# Designing a minibinder against ribonuclease VapC

The target is ribonuclease VapC from Bacillota: MKREAWLVDTSVITYARGKDHPYKAACARILLEIAGGFFAREHGVPVVDTEVFQEILYRYGMEQKWETAVAVCQDLLAIGLRVLAVGRPEVETMIDLAEKYGRRGVRPRDLVHAAVMVRNGIRRIITADTHFDLIEEVERIDPLSFPAKGMEI

Starting binder: VDYKKMNAKQLLKAAQELSAELKKSDPKVAGFAKHFAEQVYRENSNEEETAKILLLIVRFIVAVIEEYRQ

The two are predicted to dock like this:
């Protein structure tokens, strides 16, 4: 059976590595399961898009934490996450989705991730951001609802 | 070893030592785990929450090491 791809949103990474928050432990577990190969065995192929990296650089860079920004990005590349591009086909899809969902309060960032998902046939996104619930083409998986079975050995 | 009884400082040290062992088999994952543990310890002030996350990291490293021993 073909394994499905799962988009991992920036919020998973930033909650895992940020200050205390109810999402921190759940997101940390997900990120660790990805790094160790357990996620791939239990669920499917974890992916990010290039927008995730731009958001990490922005978040930490705006706080002048450039060493942190670079280290977090390098860690993500080191654990072998597949990085999906945002090219012209994604831009065309993004514009179509903006026409369909923009008036519902979907943010431009959400449209980037959704466009990548549509263009790559990816249905599921792990994210704390409930704006994705407004986009019919994708299914949001709340990090708090994500099963913890992947590290049982 | 009963990692659940360790405080955050002890768990950080355990993570660092286990990461050094894992580095022999998987230097990329070892580096990621060590860096994550050090960041968690450095950036959290709540002892109990820090220990909780570090315990998760320690258990992760052990699980990965055990995968390579198969």

Every structure and outcome here is computed, not measured.

## The Arg17 and Arg41 edges

What do Gln39Glu, Ile57Pro and Glu67Met do to the starting binder?

Predicted binding hardly changes, so the start remains the working design. It has no reliable placement on the target. In the variant, Glu39 forms a salt bridge with target Arg17, but Pro57 only grazes target Leu32, and Met67 only grazes target Gly36 and Arg41.

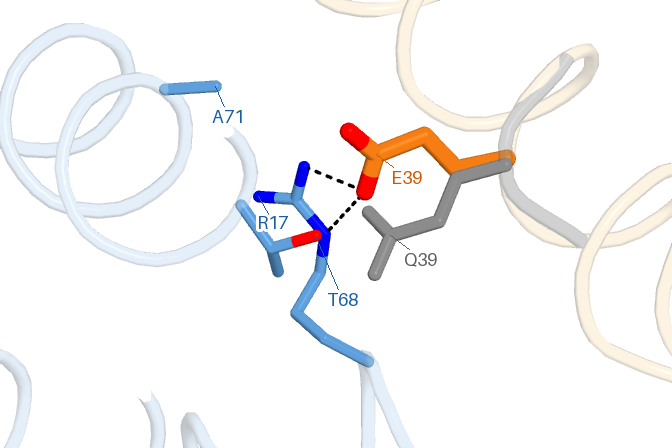
Gln39Glu near target Arg17, Thr68 and Ala71, with the old side chain gray, the new one orange and target residues blue. In every panel, a dashed line is a polar contact in that particular model; the discussion ignores those that don't recur across predictions.

How does a trial of Phe32Arg, Glu43Asp and Asn46Tyr fare?

The calculation disfavors it. Neither design docks convincingly, so contacts cannot explain the difference.

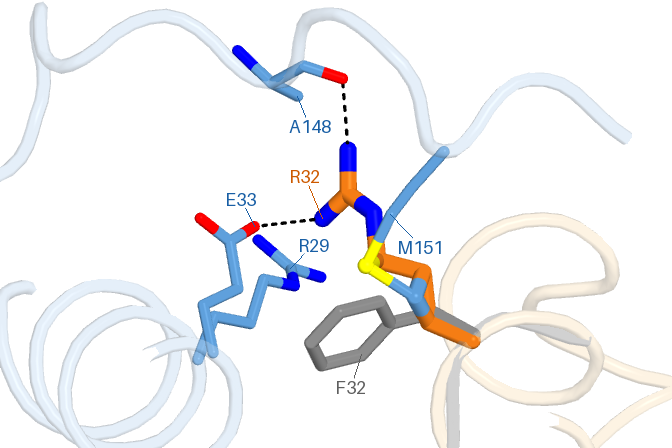
Phe32Arg near target Arg29 and Glu33, with the old binder laid onto the new pose.

What follows from Lys9Glu and Glu67Arg?

They are predicted to improve binding greatly and enter the working design, which now has a defined pose. On binder helix 3, Arg67 hydrogen-bonds to the backbone of target Gly36 and rests against target Phe38, despite the like charge of target Arg41 nearby. Glu9, on helix 1, makes no lasting contact, though its share of the gain cannot be separated.

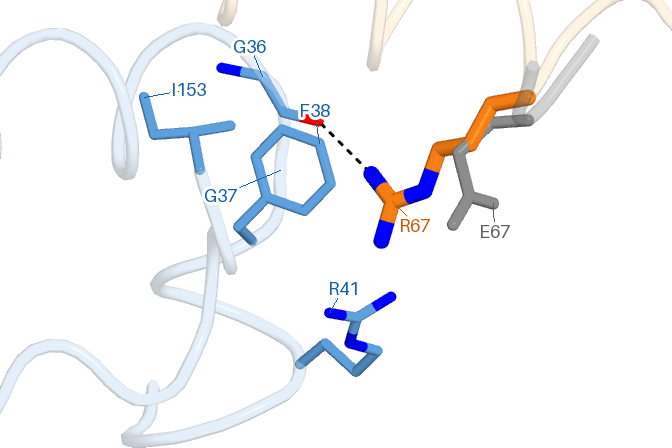
Glu67Arg beside target Gly36, Phe38 and Arg41.

## The Leu32 patch and its borders

What happens with Phe32Gln, Ile57Gln and Ala63Leu?

A much weaker binder is expected, in a different pose. On helix 2, Phe32 lies against target Leu31, Leu32, Ala35, Asp75 and Ile79, whereas Gln32 hydrogen-bonds to the backbone of target Ala25 and meets Arg29. Gln57 loosens the hold of Ile57 on target Leu32, and Leu63 leaves target Phe38. Placing polar amides on a largely hydrophobic surface is a plausible cause.

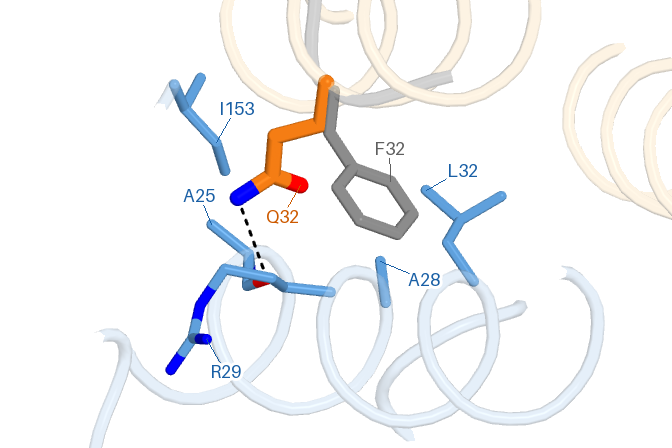
Phe32Gln near target Ala25, Arg29 and Leu32, with the old binder laid onto the new pose.

How do Glu49Gln and Leu56Ile compare with the working design?

The pair is strongly disfavored by the calculation. Gln49 stays against target Asp20 without the like charge, which ought to be harmless. Leu56 reaches target Ala28, Arg29, Leu32 and Ile153, while Ile56 meets only Ala25 and Arg29. Isoleucine branches close to the backbone and may fit this helical site poorly.

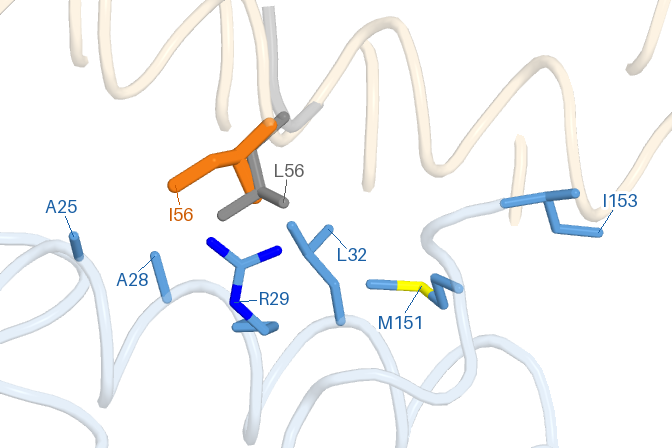
Leu56Ile among target Ala25, Ala28, Arg29 and Leu32.

What is the effect of Gln39Leu with Glu49Arg?

They are predicted to impair binding severely, and the pose becomes uncertain. Gln39 hydrogen-bonds to both the side chain and backbone of target Arg17, which leucine's side chain cannot do. Arg49 might be expected to suit target Asp20, but it does not rescue the variant.

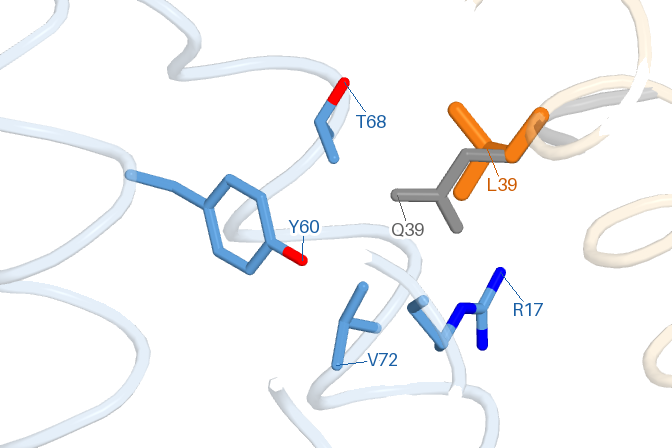
Gln39Leu near target Arg17, with the variant laid onto the earlier pose.

Where do Lys28Leu and Arg42Lys lead?

The variant is expected to be a far weaker binder. Leu28 touches target Ala78 just as Lys28 does, and neither residue at binder position 42 holds a steady contact. Binder Phe32 slips off target Leu32, but these small changes do not explain so large a drop.

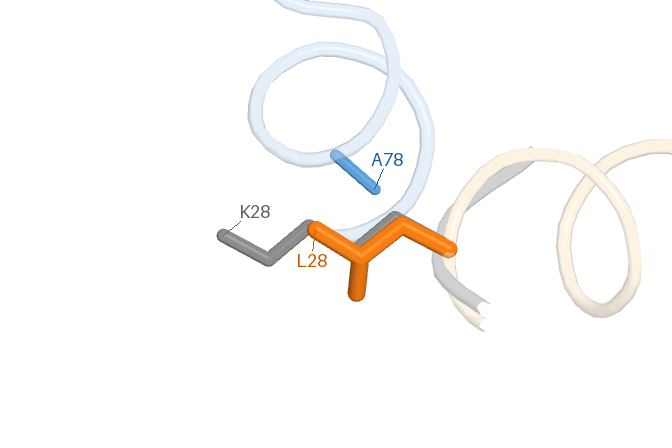
Lys28Leu beside target Ala78.

How does the calculation treat Phe36Gln, Gln39Ile and Asn46Lys?

It disfavors them heavily. Binder Phe36 spans target Ala16, Arg17, Ala28 and Leu32. Gln36 hydrogen-bonds to Arg17 and the Ala16 backbone but abandons Ala28 and Leu32. Ile39 touches Arg17 without the former hydrogen bonds, and loop position 46 still only brushes target Asp20. Swapping the polar and hydrophobic roles of positions 36 and 39 probably suits neither site.

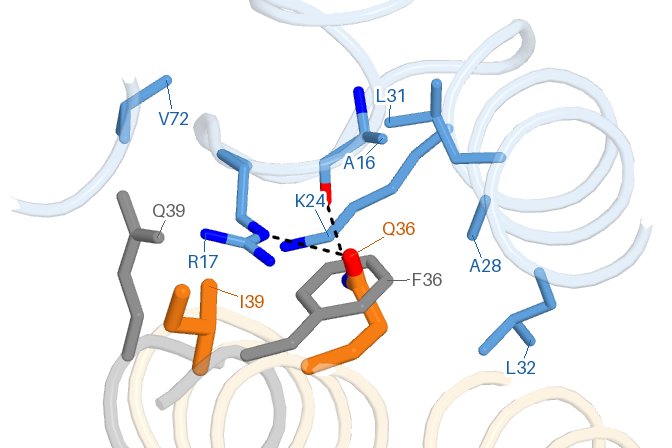
Phe36Gln and Gln39Ile near target Ala16, Arg17, Ala28 and Leu32.

What comes of Phe32Lys and Phe36Leu?

Binding is predicted to be badly impaired, with no dependable docking. Both rings that flank target Leu32 from helix 2 are gone. A charge facing target Leu31 and Ile79 seems the likelier problem, since Leu36 remains hydrophobic, but the trial does not separate them.

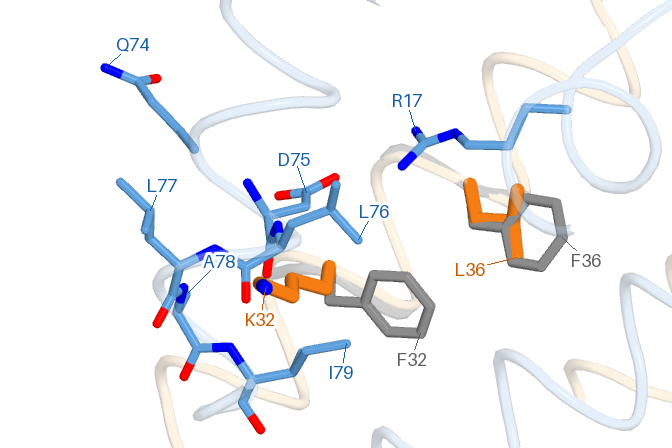
Phe32Lys and Phe36Leu near target Arg17, Asp75 and Ile79, with the variant laid onto the earlier pose.

## Around Gly36 and Phe38

What results from Gly31Ala, Asn44Gly and Arg67Glu?

The calculation strongly disfavors the set. Glu67 gains a salt bridge with target Arg41 and still touches Phe38, but loses the hydrogen bond to the target's Gly36 backbone. Ala31 makes no steady contact, and Gly44 only skims target Asp20. An attractive charge pair does not guarantee a better prediction, although the glycine changes could also alter the binder's own structure.

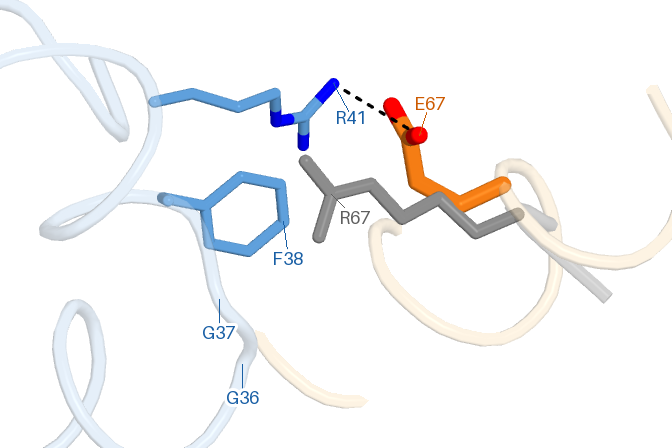
Arg67Glu beside target Gly36, Phe38 and Arg41.

How do Val29Phe, Phe36Val and Phe60Tyr fare together?

They are predicted to leave binding about the same and are not kept. Val36 retains only target Arg17, while Phe29 covers target Leu32, Ala35 and Gly36, which may compensate. Like Phe60, binder Tyr60 lies against target Leu32 and Phe38. It gives up Ala35, Gly36 and Met151, but reaches Arg29 and hydrogen-bonds to Glu33.

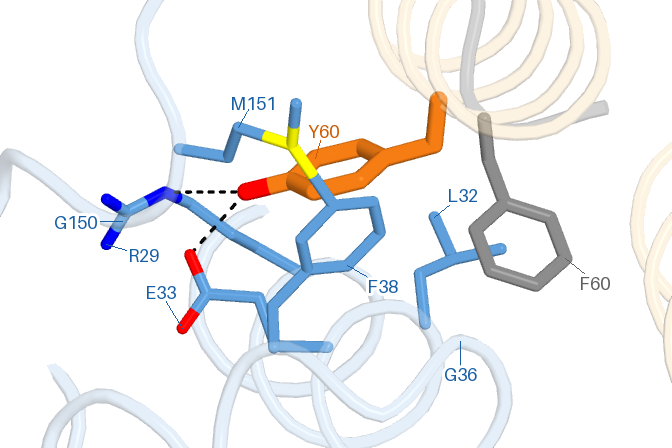
Phe60Tyr among target Arg29, Leu32, Glu33 and Phe38.

What about Leu56Ala, Phe60Tyr and Arg67Lys?

The calculation has no clear preference, so the working design stands. Ala56 gives up most of leucine's contacts, Lys67 holds none steadily, and binder Tyr60 stays on target Leu32, Ala35 and Gly36. New contacts may offset the losses, including binder His35 with target Ala71 and binder Phe36 with target Leu31. In this setting, neither Leu56 nor Arg67 appears indispensable.

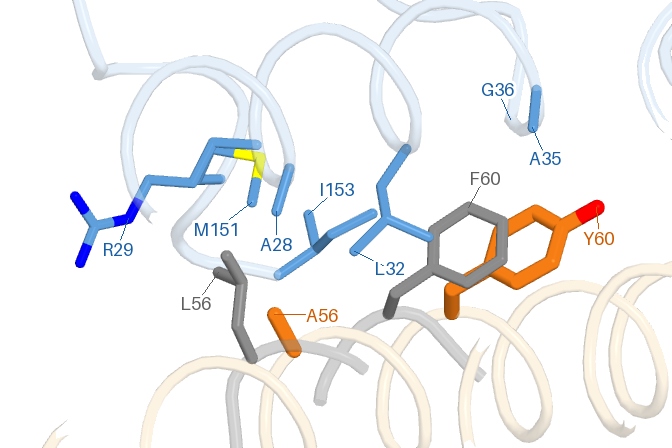
Phe60Tyr and Leu56Ala near target Ala28, Leu32, Ala35 and Gly36.

## From Arg17 to Lys24

What do Gln39Asn and Arg59Gln change?

The variant is expected to bind about as well and is not adopted. The shorter Asn39 loses the hydrogen bond to the side chain of target Arg17 but keeps the one to its backbone, which may be the more useful. Gln59 lets go of target Ile153 at no evident cost.

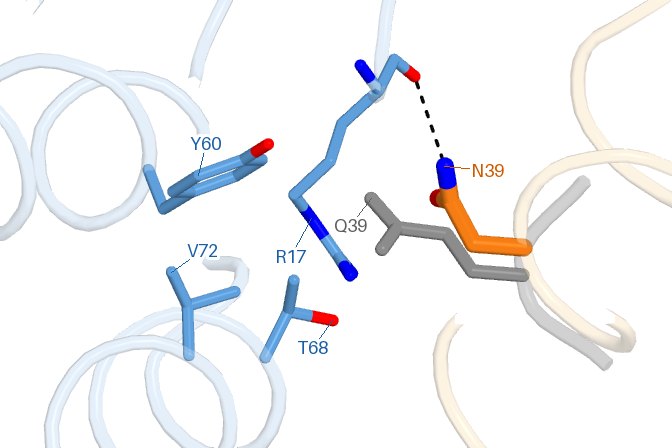
Gln39Asn near target Arg17, Thr68 and Val72.

What happens with Glu49Lys, Ile53Leu and Ala63Trp?

They are predicted to impair binding sharply, and the binder shifts to another pose. Lys49 leaves target Asp20, and Leu53 loses the contacts of Ile53 with target Lys24 and Ala25. Trp63 lands on target Arg17, Val72 and Asp75, whereas Ala63 sits against Phe38. The large ring may not fit the original site.

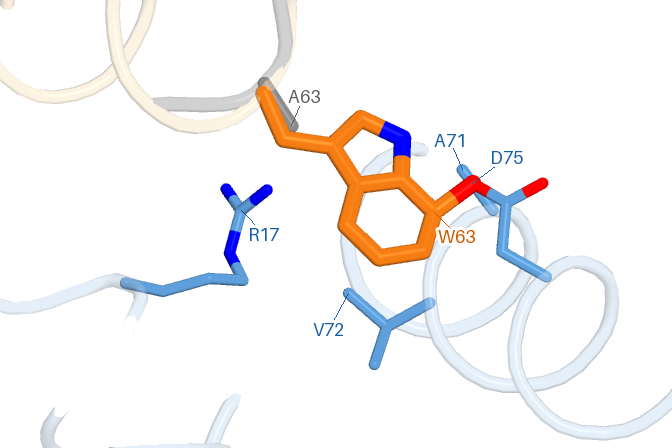
Ala63Trp near target Arg17, Val72 and Asp75, with the old binder laid onto the new pose.

How does Arg42Lys fare when paired with Leu56Ile?

A weaker binder is expected. Lys42 again makes no steady contact, while Ile56 meets target Ala25, Arg29 and Ile153 but misses Ala28 and Leu32. Since alanine is tolerated at position 56, isoleucine's shape may matter more than the lost contacts. Both substitutions also appear in earlier disfavored trials, so neither can be singled out.

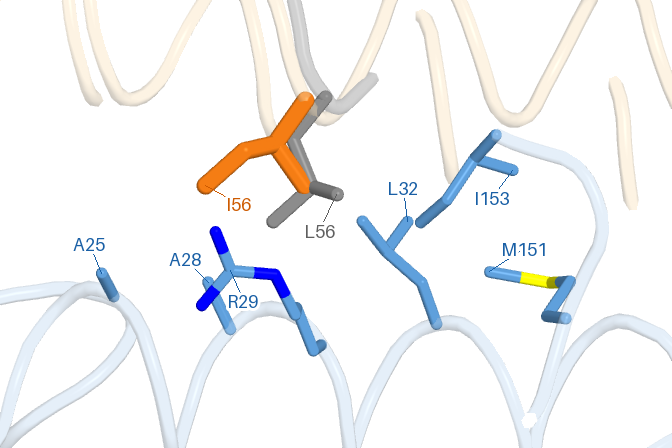
Leu56Ile among target Ala25, Arg29, Leu32 and Ile153.

What follows from Phe36Met, Val40Glu and Glu49Gln?

The calculation favors them, and all three join the working design. Flexible Met36 keeps target Ala28 and Leu32 while releasing Ala16 and Arg17. Glu40 forms a salt bridge with target Lys24, where Val40 has no steady contact. Gln49 stays against target Asp20 without charge repulsion. A better match of charges is a reasonable explanation, though no substitution is tested alone.

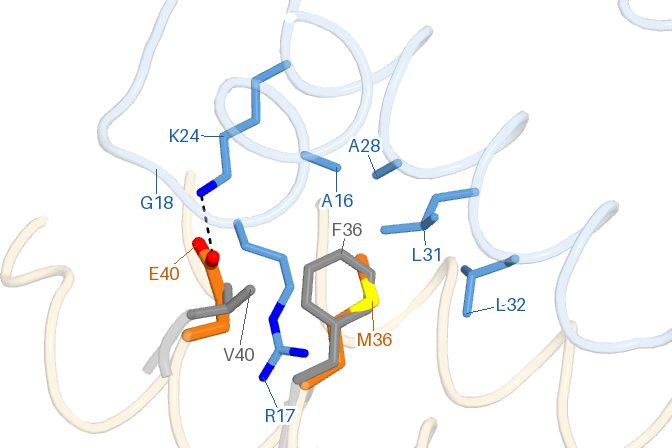
Phe36Met and Val40Glu near target Arg17, Lys24, Ala28 and Leu32.

What is the effect of Met36Gln, Glu40Arg and Phe60Leu?

They are predicted to impair binding greatly, leaving no trustworthy pose, and are dropped. Gln36 puts a polar group where methionine meets target Ala28 and Leu32, and Arg40 replaces the partner of target Lys24 with a like charge. Leu60 removes the ring lying on target Leu32, Gly36 and Phe38. Any of these could contribute.

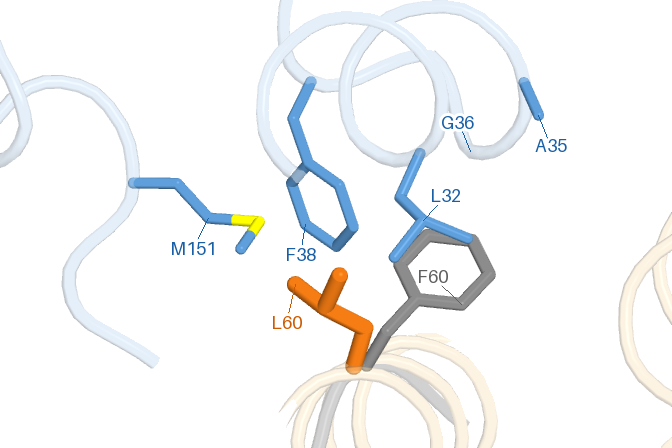
Phe60Leu near target Leu32, Gly36 and Phe38, with the variant laid onto the earlier pose.

## What the VapC surface wants

The best design carries Lys9Glu, Phe36Met, Val40Glu, Glu49Gln and Glu67Arg, and is expected to be a far stronger binder than the start: VDYKKMNAEQLLKAAQELSAELKKSDPKVAGFAKHMAEQEYRENSNEEQTAKILLLIVRFIVAVIERYRQ

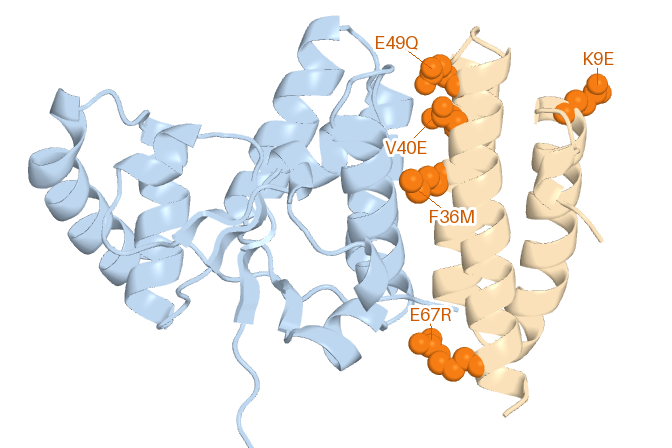
The final complex, with the target pale blue, the binder pale orange and side chains that differ from the start as orange spheres.

The predictions favor a hydrophobic center on binder helices 2 and 3, though every trial combines substitutions and each preference is an inference. Phe32 covers target Leu31, Ala35 and Ile79, while Met36 and Leu56 meet target Ala28 and Leu32. An aromatic ring at position 60, phenylalanine or tyrosine, also covers target Leu32. Binder Ile53 rests on target Lys24 and Ala25, and binder Val64 on target Phe38.

At the rim, the predictions favor polar side chains: an amide at position 39 for the backbone of target Arg17, glutamate at 40 for target Lys24, and neutral glutamine at 49 beside target Asp20. Binder His35 hydrogen-bonds to target Asp75, and Arg67 to the target's Gly36 backbone, although lysine is tolerated at 67.

The disfavored variants suggest avoiding polar or charged residues at binder positions 32 and 36, hydrophobic ones at 39, positive charge at 40 or 49, isoleucine at 56, bulk at 63 and glutamate at 67.